Designing a minibinder against the bacterial protein E1261_15565

The target is the bacterial UPF0225 protein E1261_15565, or possibly one domain of it. Its site consists of a long loop with neighbouring strands and part of a helix. The binder has 93 residues. All structures and binding outcomes here come from computation, and none has been measured.

Target sequence: MLSARCPCGLPATYADCCGALHDGRRTASTAEQLMRSRYSAFVVGDTAYLLRTWHSTTRPPLLELSPNIRWTGLEILATTDGTAFHTEGTVSFRATYRGGSQQENSHFTREHGEWTYVAPAS

Starting binder: MSFEEFSRSLEERLRYYMRHAPLGFKMMWAISIALRDAYKAKSLEEAREALRKLIRFFEKHPEEAPDPEIAKKILEDLKEFLETGKISPFKLQ

Co-folded model of the target and the binder:
């Protein structure tokens, strides 16, 4: 896992990419980076990371993940705001899995200085 | 069914879906919100309303499910639970 290419699709190993966010060595600088790291967390089953990067107003009291979706890729379609200089942003993406794909436009905001996932945008 | 029994059964069923069903991001989010609403509920009617909101989401967003047949089974189970209040085994088989 650590030497494998990062699930998020960037040309880096998991250890040097999203893995660094998952183990706390780095934090997301942009909404896109957070979204990529959360996608990777769904792939590797890191529920603790998903919960701690979830906005406090929408965070569930518990989270469990099914092994029955085989995620195969991630494509960023668009972003609004979400840069290092913003406090809010959206990321539109397509996540592929064996047998199909899903798209979401996700809303992100900073909470205590850190990017967090809030909700699907309407 | 009492408020506590309803809330416990709802949580157990939602955890089961999260653990065993191929849910997409929007379905996972909807279940997460339902869990949060049920956890904050202070009465049976509030807990039932959390379940009604989840049912409406599943009815309105059939395309958000990676496996539509499983999503349909979940929707039927949720409706039966809301209407009967009965605790029964549920399997996604």
């Amino acid at each position: 896992m650590l030497s494998a290419r990062c699930p998020c699709g960037l040309p880096a190993t998991y250890a040097d990419c999203c893995g660094a966010l998952h183990d706390g060595r780095r934090t997301a600088s942009t909404a896109e980076q957070l979204m990529r790291s959360r996608y990777s967390a769904f792939v590797v089953g890191d529920t603790a990371y998903l919960l701690r990067t979830w906005h406090s107003t929408t965070r569930p009291p518990l989270l469990e993940l099914s092994p029955n979706i085989r995620w195969t890729g991630l494509e960023i379609l668009a972003t609004t705001d979400g840069t290092a200089f913003h406090t809010e942003g959206t990321v539109s993406f397509r996540a592929t899995y064996r047998g199909g794909s899903q798209q979401e436009n996700s809303h992100f905001t900073r909470e205590h200085g850190e990017w967090t996932y809030v909700a699907p945008a309407s | 069914m009492s408020f506590e029994e309803f809330s416990r059964s709802l949580e157990e069923r939602l955890r089961y879906y999260m653990r065993h069903a191929p849910l997409g991001f929007k379905m996972m989010w909807a279940i997460s919100i339902a869990l949060r609403d049920a956890y904050k509920a202070k009465s049976l009617e509030e807990a039932r309303e959390a379940l009604r909101k989840l049912i409406r989401f599943f009815e309105k967003h059939p395309e958000e499910a990676p496996d539509p047949e499983i999503a349909k089974k979940i929707l039927e189970d949720l409706k039966e639970f809301l209407e009967t209040g009965k605790i029964s085994p549920f399997k996604l088989q």

The first variant puts alanine in place of the binder's Arg19, serine in place of Ala21 and arginine in place of Glu64. Arg19 forms a salt bridge with the target's own Glu64, Ala21 grazes target Ser66, and binder Glu64 makes a backbone hydrogen bond with target Gln102. Predicted binding is greatly reduced, and no reliable pose emerges. Losing the salt bridge may contribute, but the substitutions cannot be separated.

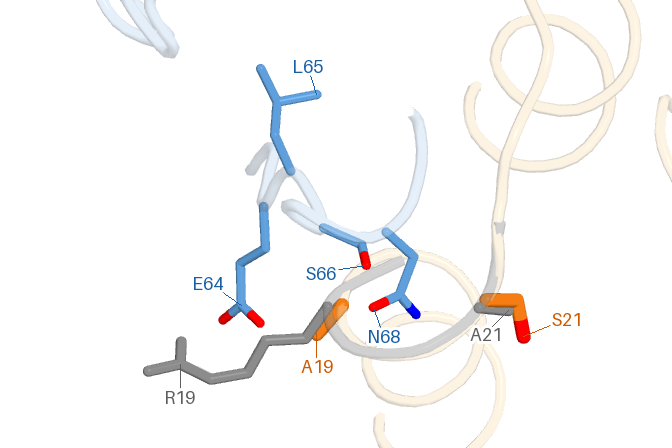
Alanine and serine in place of binder Arg19 and Ala21, near target Glu64, Ser66 and Asn68, with old side chains gray, new ones orange and target residues blue. Only one of the repeated predictions is pictured each time, with dashes for its possible hydrogen bonds; a bond that most other predictions lack is treated as absent in the text.

Next comes phenylalanine in place of Trp29, which lies in the binder's second helix against target Tyr117, Ala119 and Pro120. Computed binding goes up sharply, and this becomes the current lead. Phe29 keeps those partners and adds target Thr58. The smaller ring may settle more easily in this version of the interface.

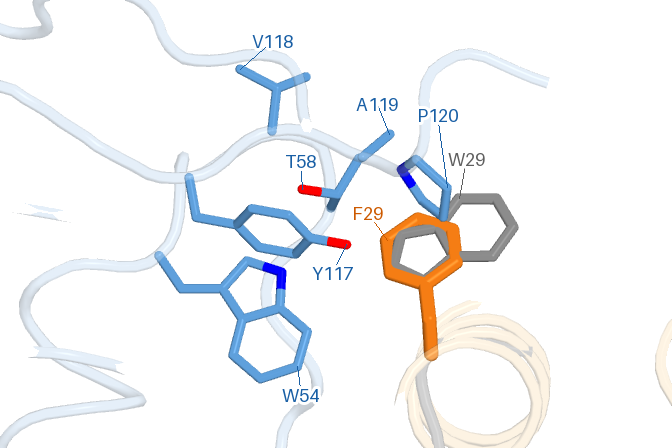
Phenylalanine in place of binder Trp29, with target Thr58, Tyr117, Ala119 and Pro120.

With leucine in place of the binder's Phe29, the ring touching those target residues becomes a branched chain. The variant ranks far lower. Leu29 meets target Trp54 and Pro120 but misses Thr58, Tyr117 and Ala119, and binder Pro22, Ser32 and Ile33 also lose contacts. Leucine probably cannot span the surface that a flat ring covers.

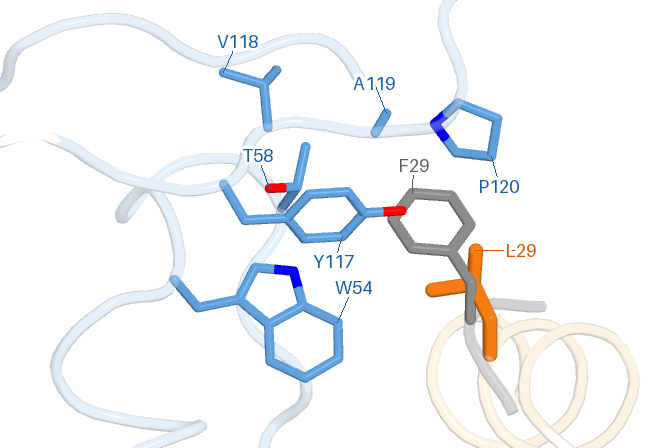
Leucine in place of binder Phe29, with target Trp54, Tyr117, Ala119 and Pro120.

Another variant combines aspartate in place of binder Glu11, leucine in place of Phe29 and arginine in place of Glu64. The original residues touch target Leu62, the patch around Tyr117, and Gln102, respectively. The predicted effect is strongly negative, with no dependable pose. Leucine alone causes a large drop, so this says little about the other two.

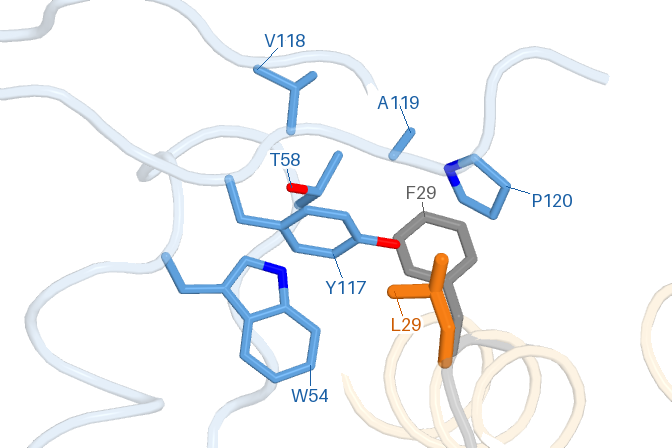
Leucine in place of binder Phe29, overlaid on the earlier design's pose, near target Trp54, Tyr117 and Pro120.

Farther along the second helix, leucine goes in place of Tyr39, which rests on target Pro61. This is predicted to weaken binding greatly. Leu39 still touches Pro61, while binder Glu11 leaves target Leu62. Aromatic rings stack well on proline, which may explain a loss larger than the contacts suggest.

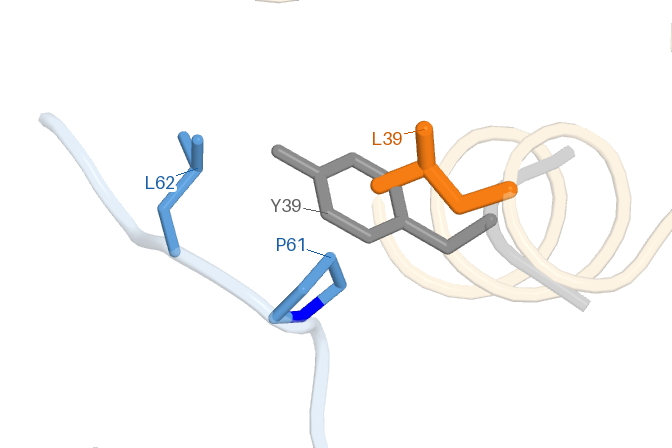
Leucine in place of binder Tyr39, beside target Pro61 and Leu62.

The next variant has threonine in place of binder Arg19, leucine in place of Ser32 and methionine in place of Leu35. Arg19 pairs with target Glu64, Ser32 sits against target Trp54 and Pro60, and Leu35 against target Pro61 and Leu62. Computed binding falls steeply, and the pose is uncertain. Crowding at position 32 and the missing salt bridge are both plausible causes.

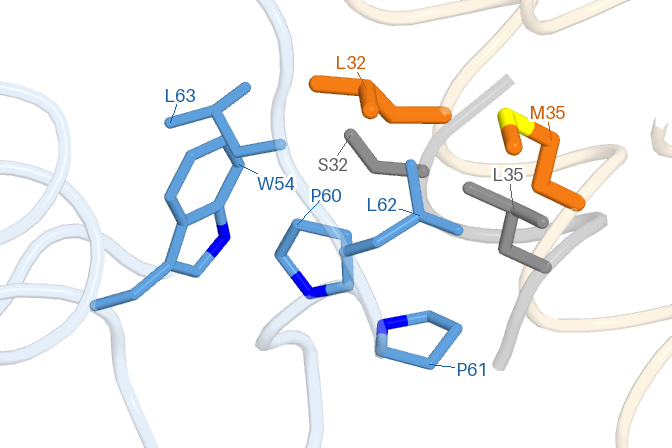
Leucine and methionine in place of binder Ser32 and Leu35, with target Trp54, Pro60, Pro61 and Leu62.

Glutamine in place of binder Ile33 changes a side chain that leans on target Thr58. Predicted binding is improved, and the current lead now carries Phe29 and Gln33. The glutamine hydrogen-bonds to the Thr58 backbone, which isoleucine's side chain cannot do. That bond seems to outweigh the contacts lost between binder Phe29 and target Thr58, and between binder Glu11 and target Leu62.

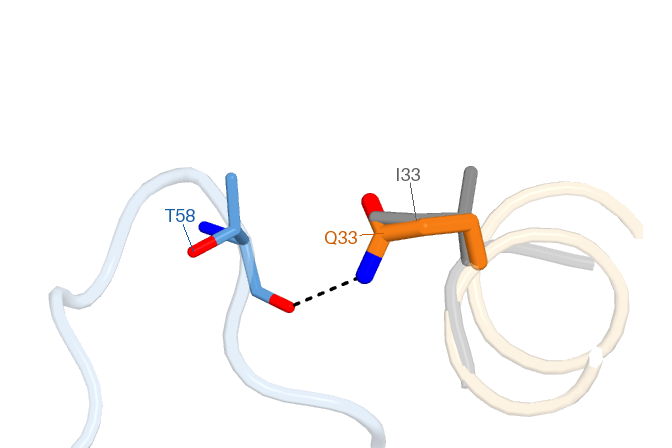
Glutamine in place of binder Ile33, next to target Thr58.

Tryptophan then returns in place of binder Phe29, which now touches target Trp54, Tyr117, Ala119 and Pro120. Predicted binding is essentially unchanged, so the substitution is not kept. Trp29 has the same partners, binder Glu11 regains target Leu62, and binder Phe25 loses its packing against target Gln102. Phenylalanine's earlier advantage apparently depends on its surroundings.

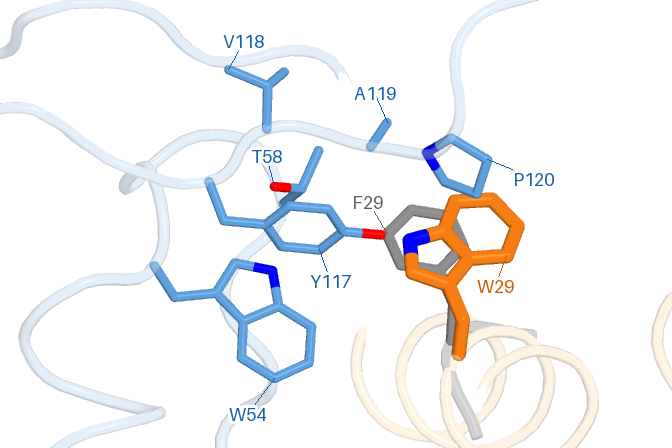
Tryptophan in place of binder Phe29, with target Trp54, Tyr117, Ala119 and Pro120.

Glutamine in place of binder Glu64 removes the charge from the loop residue bonded to target Gln102. The variant ranks about level with the current lead, which stays. Gln64 only brushes Gln102, and binder Phe25 no longer packs there, so neither the charge nor the bond appears essential.

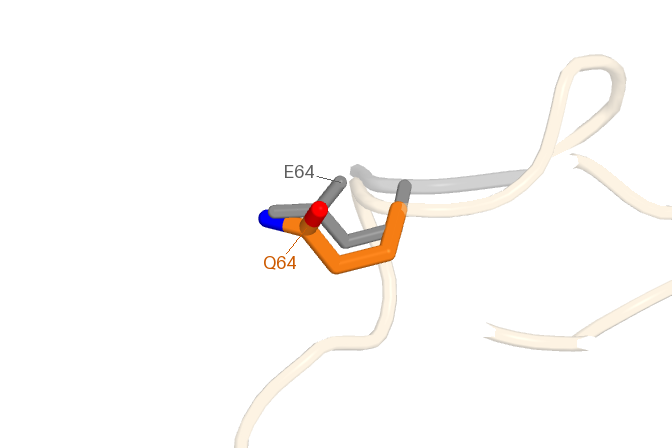
Glutamine in place of binder Glu64, with no target residue close enough to draw.

One variant brings together tyrosine in place of binder Arg19, phenylalanine in place of Leu23 and leucine in place of Glu64. Arg19 bonds with target Glu64 and Ser66, Leu23 skims target Ile69, and binder Glu64 bonds with target Gln102. Computed binding goes down. Tyr19 keeps the backbone bond to Ser66 and meets target Pro67 but forms no salt bridge. Phe23 makes only glancing contact, and Leu64 nothing lasting. Among other shifts, binder Met18 loses its backbone bond to target Ser66. A looser hold on this loop may be responsible, though no substitution is isolated.

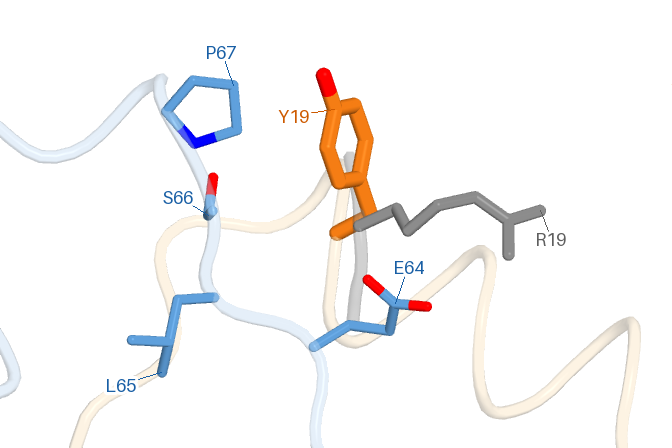
Tyrosine in place of binder Arg19, with target Glu64, Ser66 and Pro67.

Valine in place of binder Phe25 comes with phenylalanine in place of Met28 and lysine in place of Glu64. Phe25 nestles among target Phe42, Trp71, Phe93, Ala95 and Gln102, Met28 touches target Leu63, and binder Glu64 bonds with target Gln102. The variant ranks far lower and has no convincing pose. Valine would probably underfill the aromatic pocket, but the other substitutions may share the blame.

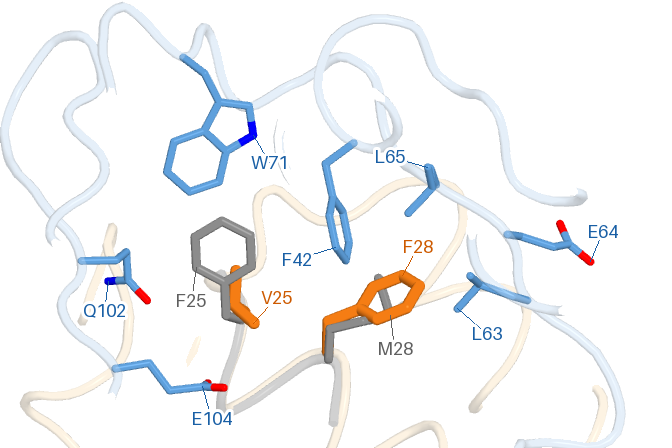
Valine and phenylalanine in place of binder Phe25 and Met28, overlaid on the earlier design's pose, near target Phe42, Leu63 and Trp71.

In the binder's fourth helix, glutamate goes in place of Asp77, which has no lasting contact with the target. The predicted effect is neutral, and Asp77 stays. Glu77 is likewise clear of the interface and carries the same charge.

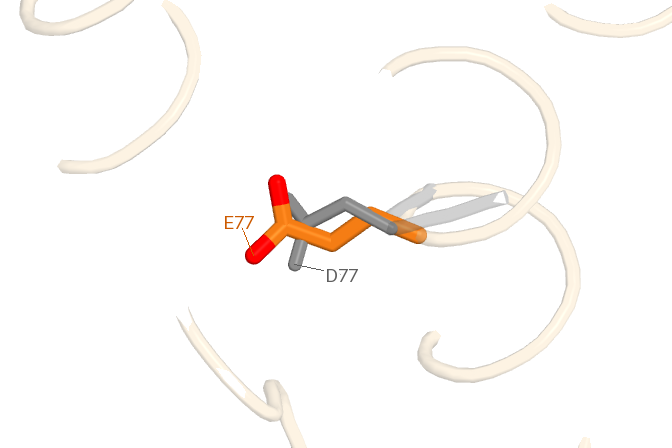
Glutamate in place of binder Asp77, with no target residue near enough to show.

Leucine in place of binder Phe29 is now tested alongside Gln33, where the ring touches target Trp54, Tyr117, Ala119 and Pro120. Predicted binding is greatly reduced. Leu29 keeps only Trp54 and Pro120, and binder Arg19, Pro22 and Ser32 lose packing. Again, the patch appears to need a ring.

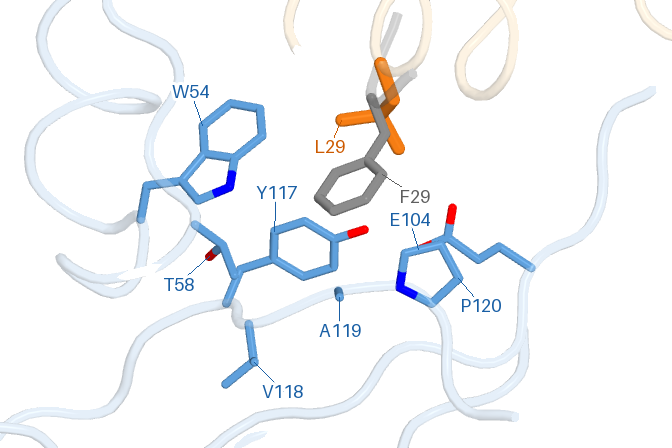
Leucine in place of binder Phe29, with target Trp54, Tyr117, Ala119 and Pro120.

A further variant has leucine in place of binder Met28, alanine in place of Ser32 and valine in place of Pro66. Met28 contacts target Leu63, Ser32 target Trp54 and Pro60, and Pro66 target Tyr97 and Gln102. The set is predicted to strengthen binding, and all three join the current lead. Each keeps its partners, while Leu28 adds target Phe42 and Val66 adds target Ile69. Binder Pro22 also gains target Asn68, and Phe29 regains target Thr58. Closer nonpolar packing is a likely reason, though the credit cannot be divided.

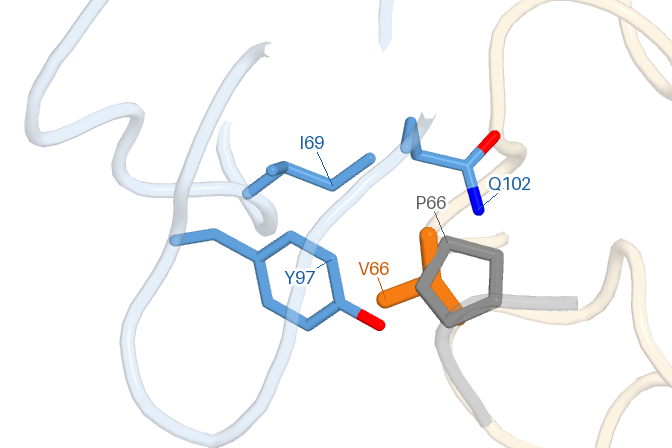
Valine in place of binder Pro66, with target Ile69, Tyr97 and Gln102.

Glutamine in place of binder Leu28 puts a polar group where leucine touches target Phe42 and Leu63. Computed binding holds about steady, and Leu28 is retained. Gln28 keeps only Leu63, suggesting that the Phe42 contact matters little.

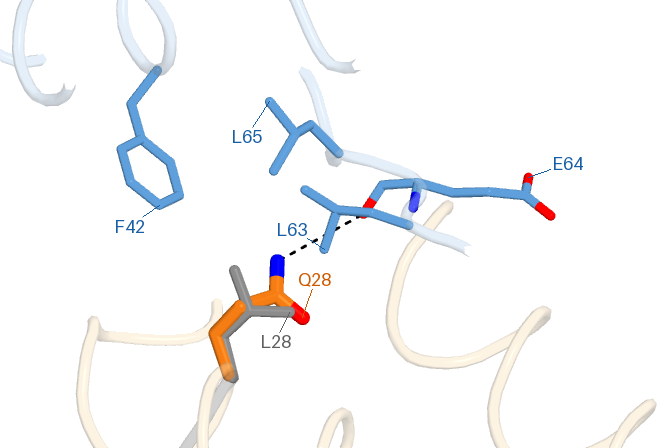
Glutamine in place of binder Leu28, near target Phe42 and Leu63.

Tyrosine in place of binder Phe29 adds a hydroxyl to the ring lying on target Trp54, Thr58, Tyr117, Ala119 and Pro120. The variant ranks about the same, leaving the current lead in place. Tyr29 gives up Thr58 and hydrogen-bonds to the backbone of target Val118, apparently an even trade.

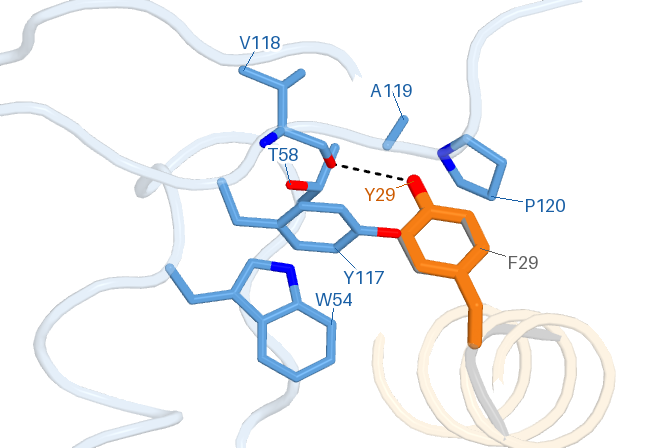
Tyrosine in place of binder Phe29, with target Trp54, Thr58, Tyr117, Val118 and Pro120.

The best design overall carries Leu28, Phe29, Ala32, Gln33 and Val66. It ranks far higher than the start, with a confidently predicted interface.

Final binder: MSFEEFSRSLEERLRYYMRHAPLGFKMLFAIAQALRDAYKAKSLEEAREALRKLIRFFEKHPEEAVDPEIAKKILEDLKEFLETGKISPFKLQ

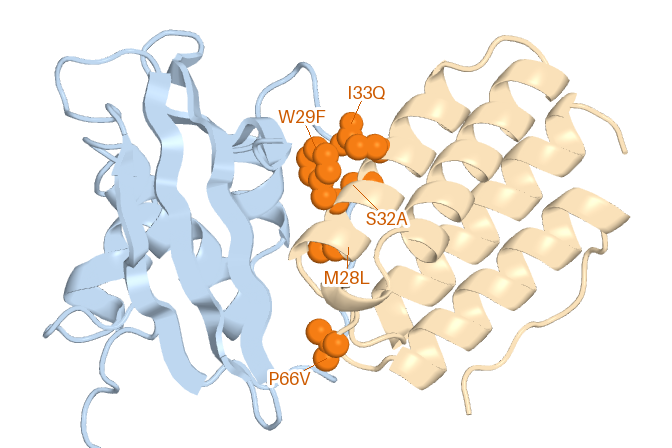
The whole final complex, with the target pale blue, the binder pale orange and side chains that differ from the start as orange spheres.

For this target, the predictions favor an aromatic ring at binder position 29, over target Tyr117, Ala119 and Pro120. Phenylalanine is the most consistent choice. They also favor tyrosine at 39 against target Pro61, and glutamine at 33 to bond with the target's Thr58 backbone. Leucine is to be avoided at both 29 and 39.

Less directly, they support keeping binder Phe25 in the target's aromatic pocket and Arg19 paired with target Glu64, with a small residue at 32 and valine at 66. Binder Arg15 also pairs with target Glu64, Met18 bonds to the target's Ser66 backbone, and Arg36 to the backbone of target Ser56, Thr57 and Arg59, though these three are never varied. Binder positions 28 and 64 tolerate glutamine. Every variant with a positive charge at binder 64 ranks far lower, but always with other substitutions present, so that warning is tentative.